The target is the tellurite resistance protein TerB from Rhizobium sp. RU36D.

Target sequence: MLAIVRDEAAILASVSRSDGIMKPVETSAMLDYLLWRIERHGIYPTDDEAENIRRYLERLRPGPDAIDRAVRNLGNLDHRTLARMFGACVAVMDADGVRRREERNLINSLAVELTGVSLF

Starting minibinder sequence: SLQDLLMFLEIVEGYIENAMFRLKRLAENGEFEQFRKMAKAFEERIEEFRVVAQEYYEEYIEELNQ

This is the structural model for those sequences.
């Protein structure tokens, strides 16, 4: 089930860590999105499986190669799926109510690259 | 362009869906402080997105008038 969302998880983790430590509230928001994505593939994680995904996100530190791979693979997705992912990136950024310039800049740079539009 | 406006609005729709799902989860779990913070961020984000959408719309209208 992680293979389904590997590239999206890498992007979300990169956004969340862009200004430092991934906060628990950001991890929870990322998990909510990834579980939604997995369920749309007809897979319904148990509570234990969801917790394993949470631990995976907490340890995830994507390097430049993982990010480059994720961007290439996501470029093959339909634009509706990409839109949902970028919507999730912004929702993760907004999760704790604190505005972060580094996350905003990274999300915007990726959105321009993958969708052609600026968000901010 | 119309394509840019429509793509931007798809992303806004995705944001709304994710934010609403998150707010419902926070309410169900009784996480009131986090709910208030997320709700305030949502309000501010929607206003910012409204401004950006207006800019894309005006750009598209200008293209049509050329």
């Amino acid at each position: 089930m992680l293979a389904i969302v590997r590239d999206e998880a890498a992007i979300l983790a990169s956004v969340s860590r862009s200004d430092g430590i991934m906060k628990p509230v950001e991890t929870s928001a990322m998990l909510d999105y990834l579980l939604w994505r997995i369920e749309r593939h007809g897979i319904y994680p148990t509570d234990d499986e969801a917790e394993n995904i949470r631990r995976y996100l907490e340890r995830l530190r994507p390097g430049p190669d993982a990010i480059d791979r994720a961007v290439r693979n996501l470029g093959n997705l339909d634009h509706r799926t990409l839109a949902r992912m970028f919507g999730a990136c912004v929702a993760v950024m907004d999760a704790d109510g604190v505005r972060r310039r580094e996350e905003r800049n990274l999300i915007n740079s990726l959105a321009v690259e993958l969708t052609g539009v600026s968000l901010f | 362009s119309l394509q840019d406006l429509l793509m931007f609005l798809e992303i806004v729709e995705g944001y709304i869906e994710n934010a609403m799902f998150r707010l419902k989860r926070l309410a169900e779990n009784g996480e009131f402080e986090q709910f208030r913070k997320m709700a305030k961020a949502f309000e501010e984000r929607i206003e910012e997105f409204r401004v950006v959408a207006q800019e894309y719309y005006e750009e598209y209208i200008e293209e049509l008038n050329q």

All structures and binding effects here come from computation, not from measurement.

## Mutant 1: E17V/R25Q/M38Y/Y56F

Modeling suggests that with E17V/R25Q/M38Y/Y56F the binder loses affinity relative to its parent, the best design so far, here the starting sequence. V17 and Q25 give up salt bridges to target R84 and D32, and F56 lacks the hydroxyl that bonded to the backbone of target S118. Y38 still lies against target D94 and A95. The lost polar contacts are a plausible cause, though no substitution is isolated.

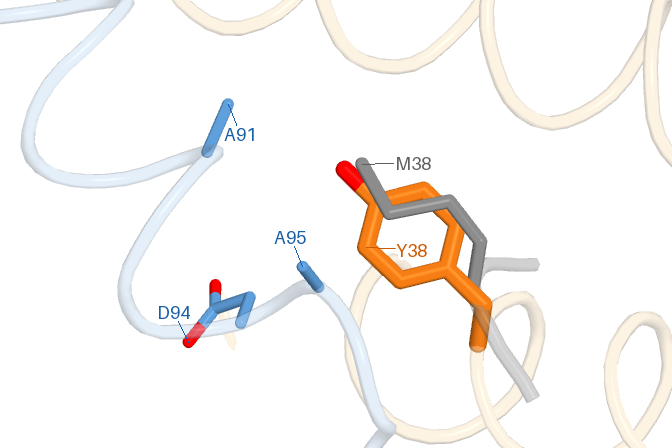
M38Y beside target D94 and A95, with the old side chain gray, the new one orange and target residues blue. Dashes in these pictures mark polar contacts in a single prediction; the text goes by what most predictions agree on, which may be fewer bonds.

## Mutant 2: E10A/R22K/R45H/Y56F

Following E10A/R22K/R45H/Y56F, predicted binding is greatly reduced. H45 replaces arginine's salt bridge to target D94 with hydrogen bonds to D94 and R99, and loses contact with F120. Binder F56 again forfeits the backbone bond, while K22 keeps a salt bridge to target D32 and A10 stays peripheral. Positions 45 and 56 seem the likelier causes.

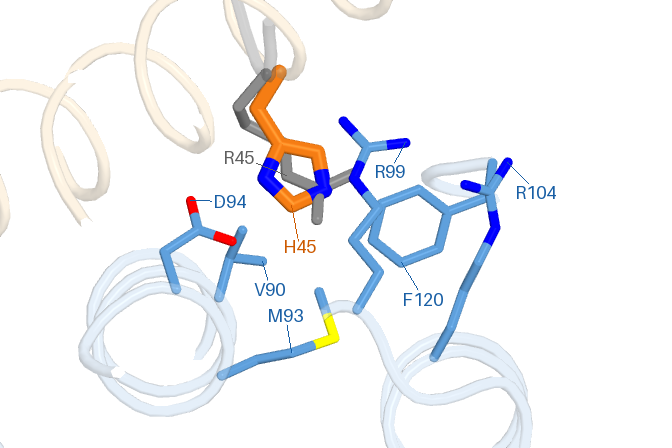
R45H with target V90, D94, R99 and F120.

## Mutant 3: M38A

The M38A substitution reduces predicted affinity. Methionine, on the binder's second helix, rests against target D94 and A95, whereas alanine makes no lasting contact. Binder Y15 also loses its packing and hydrogen bond with D94, suggesting that bulk at 38 supports neighboring interactions.

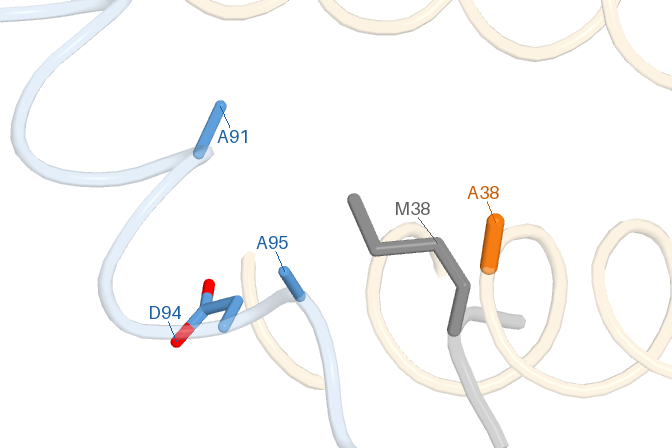
M38A near target A91, D94 and A95.

## Mutant 4: I11F

The modeled complex suggests that I11F greatly loosens binding versus the parent. Isoleucine, on the first helix, sits against target A83, F86 and L119. The ring also reaches G87 and V90, but binder M7, M38 and R45 lose contact with target A83, A95 and F120, respectively. An oversized side chain probably disturbs the wider fit even as it touches more surface.

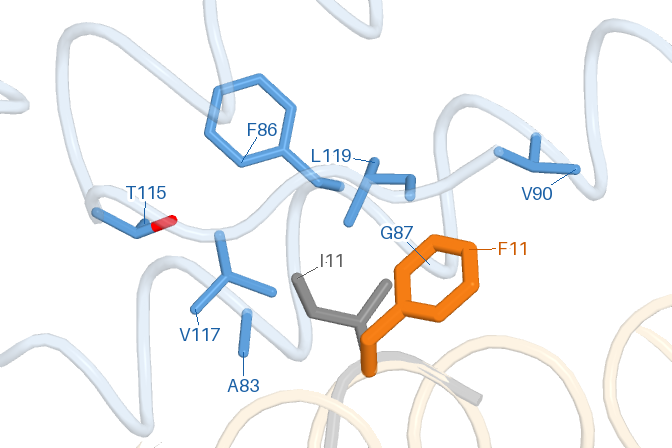
I11F among target A83, F86, G87, V90 and L119.

## Mutant 5: K37Y

If K37Y is engineered into the binder, the target is expected to find it a looser partner. Lysine only grazes target D96 and G97, and tyrosine finds no stable contact. The cost may be indirect: despite gains along the first helix, binder Y15, M38 and R45 all lose some packing.

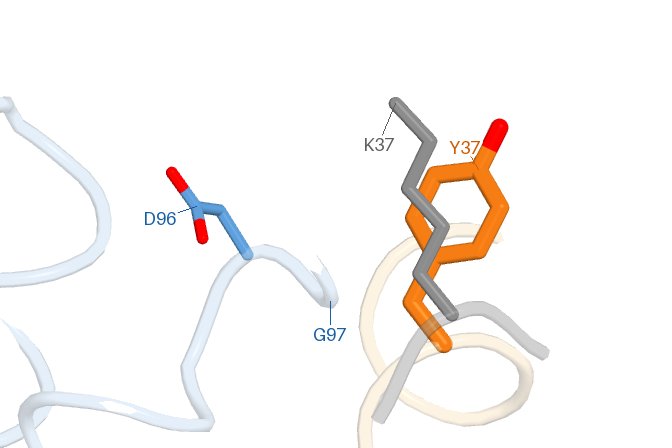
K37Y near target D96 and G97.

## Mutant 6: E10Q/E17D/K37Y/R45M

Modeling suggests that the binder loses affinity with E10Q/E17D/K37Y/R45M. M45 preserves packing with target V90 and F120 but has no charge to pair with D94. Binder D17 keeps the salt bridge to target R84, Q10 remains marginal, and R25 loses its bridge to target D32. Since K37Y is unfavorable alone, R45M cannot be singled out.

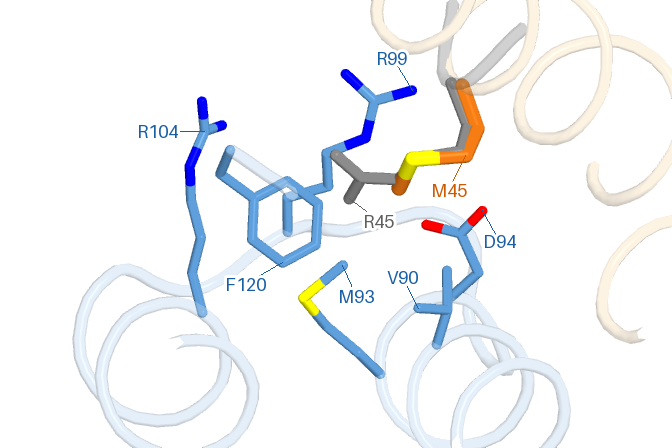
R45M with target V90, D94, R99 and F120.

## Mutant 7: M7E/E10Q/E17R/Y56P

Following M7E/E10Q/E17R/Y56P, predicted binding falls sharply. The binder cannot be placed reliably, so explanations rest on general chemistry. E7 brings charge to a largely nonpolar contact, R17 would face the like charge of target R84, and P56 may distort the second helix.

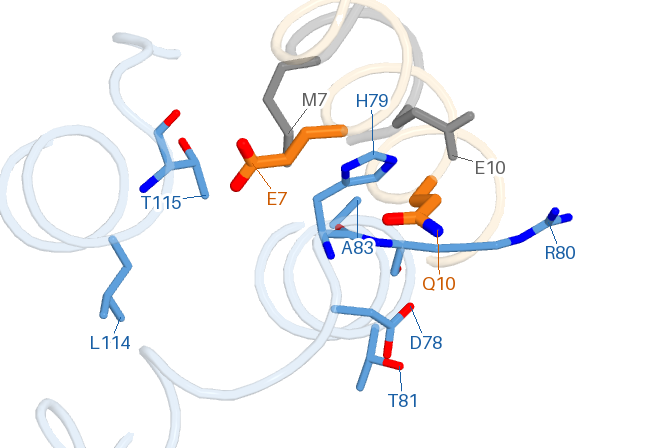
M7E and E10Q, laid onto the parent's pose, near target H79, R80, A83 and T115.

## Mutant 8: E48H

The E48H substitution is roughly neutral for predicted affinity. A salt bridge to target R99 gives way to contact with F120 and a hydrogen bond to the L119 backbone, while binder R45 and F49 lose some packing. Gains and losses appear to cancel, and the parent keeps E48.

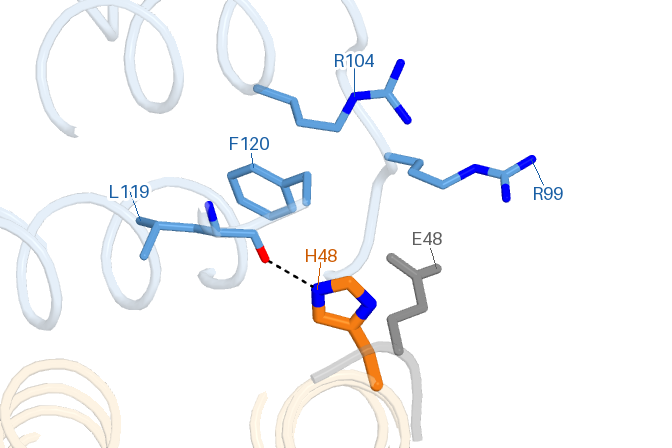
E48H with target R99, R104, L119 and F120.

## Mutant 9: R45W

The modeled complex suggests that R45W loosens binding greatly. Tryptophan spreads across target V90, M93, D94, R99 and F120, but offers D94 a hydrogen bond in place of a salt bridge. Contacts shift along the first helix too, where I11 loses target F86 and Y15 loses target A91. The large ring may unsettle the binder's seating.

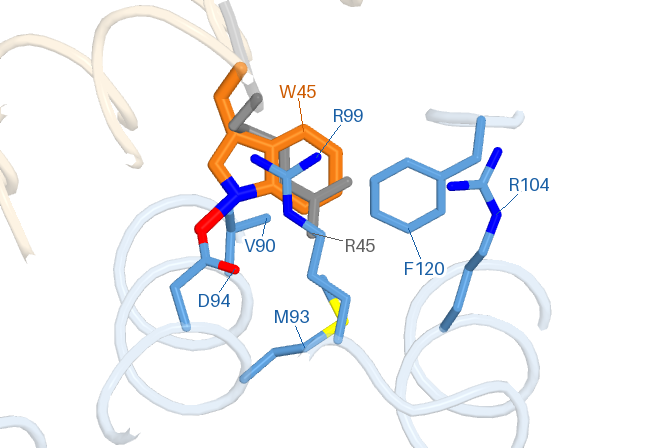
R45W among target V90, M93, D94, R99 and F120.

## Mutant 10: F49E

With F49E built in, the binder is expected to be a far looser partner. Phenylalanine covers target V90, whereas glutamate only brushes L119, and binder M38 and A41 lose packing as well. A carboxylate probably suits this nonpolar patch poorly because shedding its water is costly.

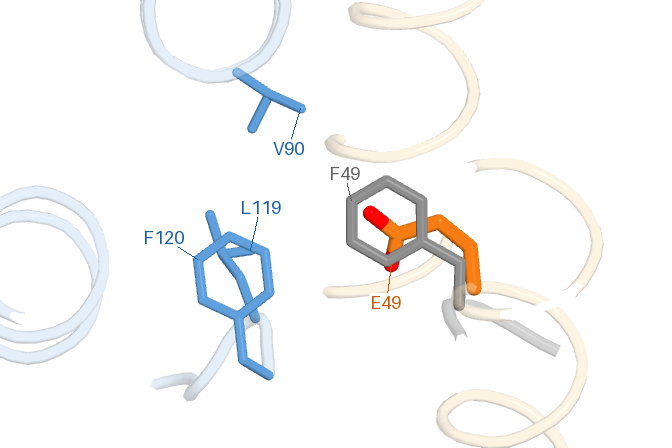
F49E near target V90, L119 and F120.

## Mutant 11: M7L

Modeling suggests that M7L costs the binder affinity. Leucine retains target H79, T115 and V117 but misses A83, and binder Y15 loses packing against target D94. Both side chains are hydrophobic, so methionine's longer, unbranched shape may be what matters.

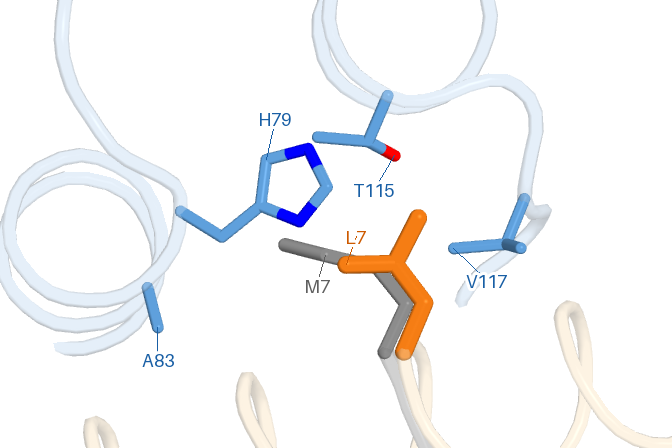
M7L with target H79, A83, T115 and V117.

## Mutant 12: F8L/R22L/R25K/R45K

Following F8L/R22L/R25K/R45K, computed binding is much reduced, and no dependable pose emerges. In the parent, F8 lies against target L119, R22 and R25 pair with target D32, and R45 pairs with target D94. Lysine preserves charge but changes reach and bonding geometry. Which substitution matters most is unresolved.

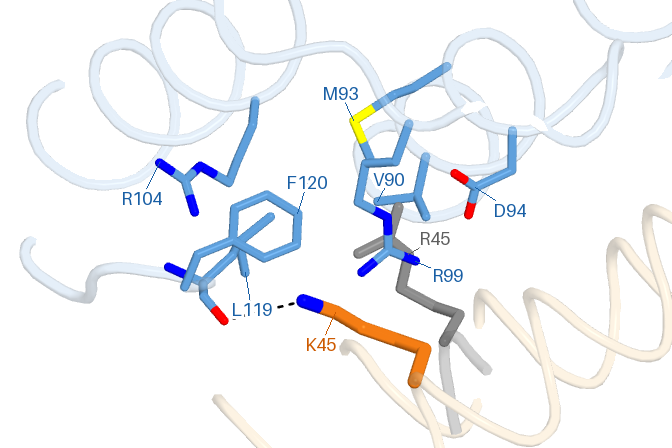
R45K with target V90, D94, R99 and F120.

## Mutant 13: I11V/E13V/Y15P/R25W

The I11V/E13V/Y15P/R25W substitutions greatly reduce predicted affinity and leave the binder's placement uncertain. The parent's Y15 lies across target G87, V90 and A91 and hydrogen-bonds to D94. Proline removes that ring and tends to break helices, making it a likely contributor, though it is not tested alone.

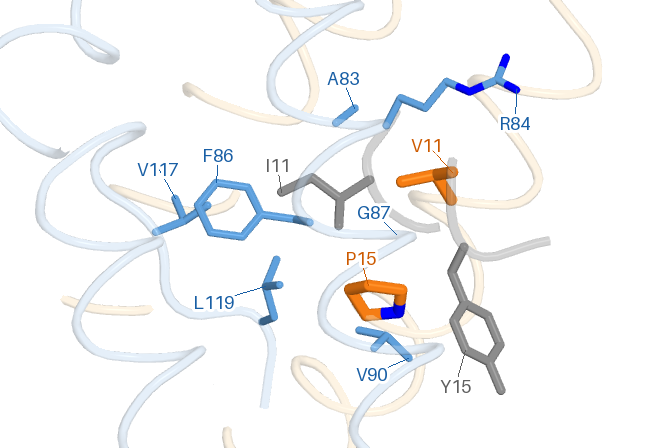
I11V and Y15P with target A83, F86, G87 and V90.

## Mutant 14: R22K

The modeled complex suggests that R22K tightens binding versus the parent, still the starting design. On the first helix, arginine contacts target S28 and A29 and forms a salt bridge with D32; lysine instead hydrogen-bonds to S28. These contacts do not readily explain the gain. R22K also appears in mutant 2, showing how companions can mask a favorable substitution. This mutant becomes the parent.

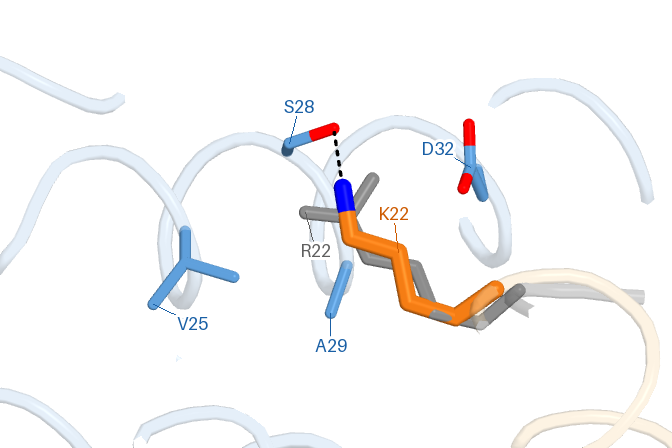
R22K near target V25, S28, A29 and D32.

## Mutant 15: G14T/E17D/N18D/R45Q

If G14T/E17D/N18D/R45Q is added to the new parent, the target is predicted to find it a much looser partner. T14 gains packing against target R84 and G87, but D17 and Q45 lose the salt bridges to target R84 and D94. Binder D18 also puts negative charge near target D32. Poorer charge matching may account for the drop.

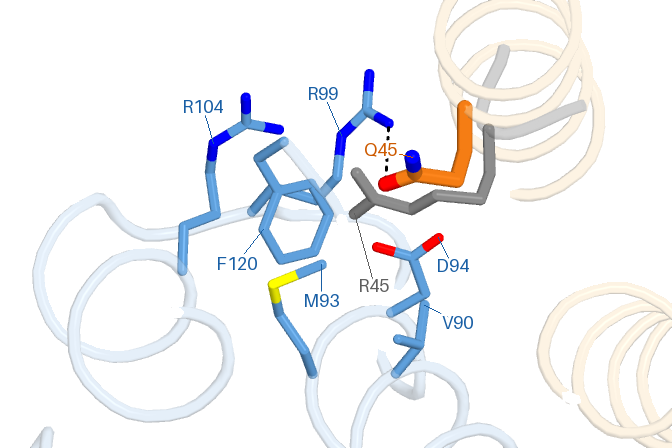
R45Q with target V90, D94, R99 and F120.

## Mutant 16: E10L/K22V/M38F/R45T

Modeling suggests that the binder gains affinity with E10L/K22V/M38F/R45T. T45 trades the salt bridge to target D94 for hydrogen bonds to D94 and R99, removing a positive charge near R99 and R104. Binder F38 covers target D94 and A95, where this parent's methionine meets only A95. V22 exchanges lysine's bond to target S28 for contact with A29, and binder L10 stays peripheral.

Elsewhere, binder N18 gains packing and a hydrogen bond to the target A29 backbone, while binder R25 and E44 lose salt bridges. Closer packing and less repulsion around position 45 may outweigh those losses, but the credit belongs to the whole set, which is carried forward.

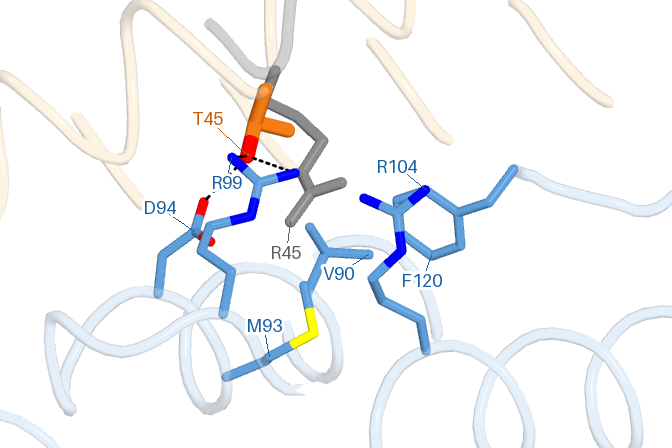
R45T with target V90, D94, R99 and R104.

## The final design

Mutant 16 is the best design overall, with far better predicted binding than the start. Its net substitutions are E10L/R22V/M38F/R45T.

Final sequence: SLQDLLMFLLIVEGYIENAMFVLKRLAENGEFEQFRKFAKAFEETIEEFRVVAQEYYEEYIEELNQ

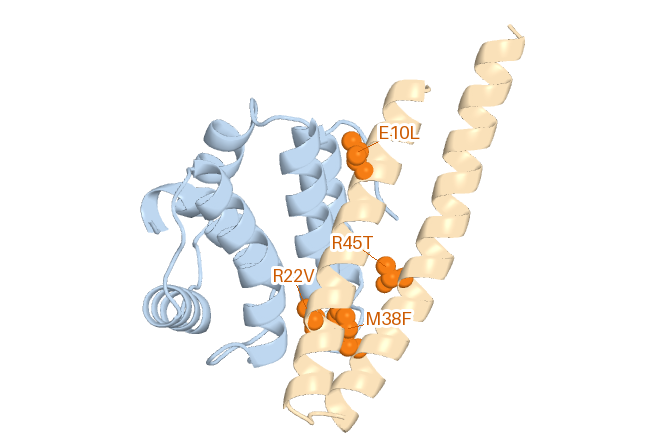
The final complex, with the target pale blue, the binder pale orange and side chains that differ from the start as orange spheres.

## What TerB wants from a binder

The predictions favor well-fitted hydrophobic side chains against target A83, F86, V90, V117 and L119: flexible methionine at binder position 7, isoleucine at 11 and phenylalanine at 49. Around target D94, they favor keeping the ring and hydroxyl of binder Y15, with a bulky nonpolar residue at 38.

At binder position 45, small, polar threonine suits the final combination. Its hydrogen bonds are no guarantee, since histidine bonds to the same partners in a mutant with much weaker predicted binding. Position 22 needs no salt bridge and accepts lysine or valine. The best design also keeps E17 paired with target R84 and Y56 bonded to the target S118 backbone, though neither is tested alone, while position 48 tolerates histidine.

The predictions argue against oversized rings at 11 and 45, leucine at 7, tyrosine at 37, truncation at 38 and negative charge at 49. Less directly, they discourage proline within the helices and an acidic residue at 18, beside target D32.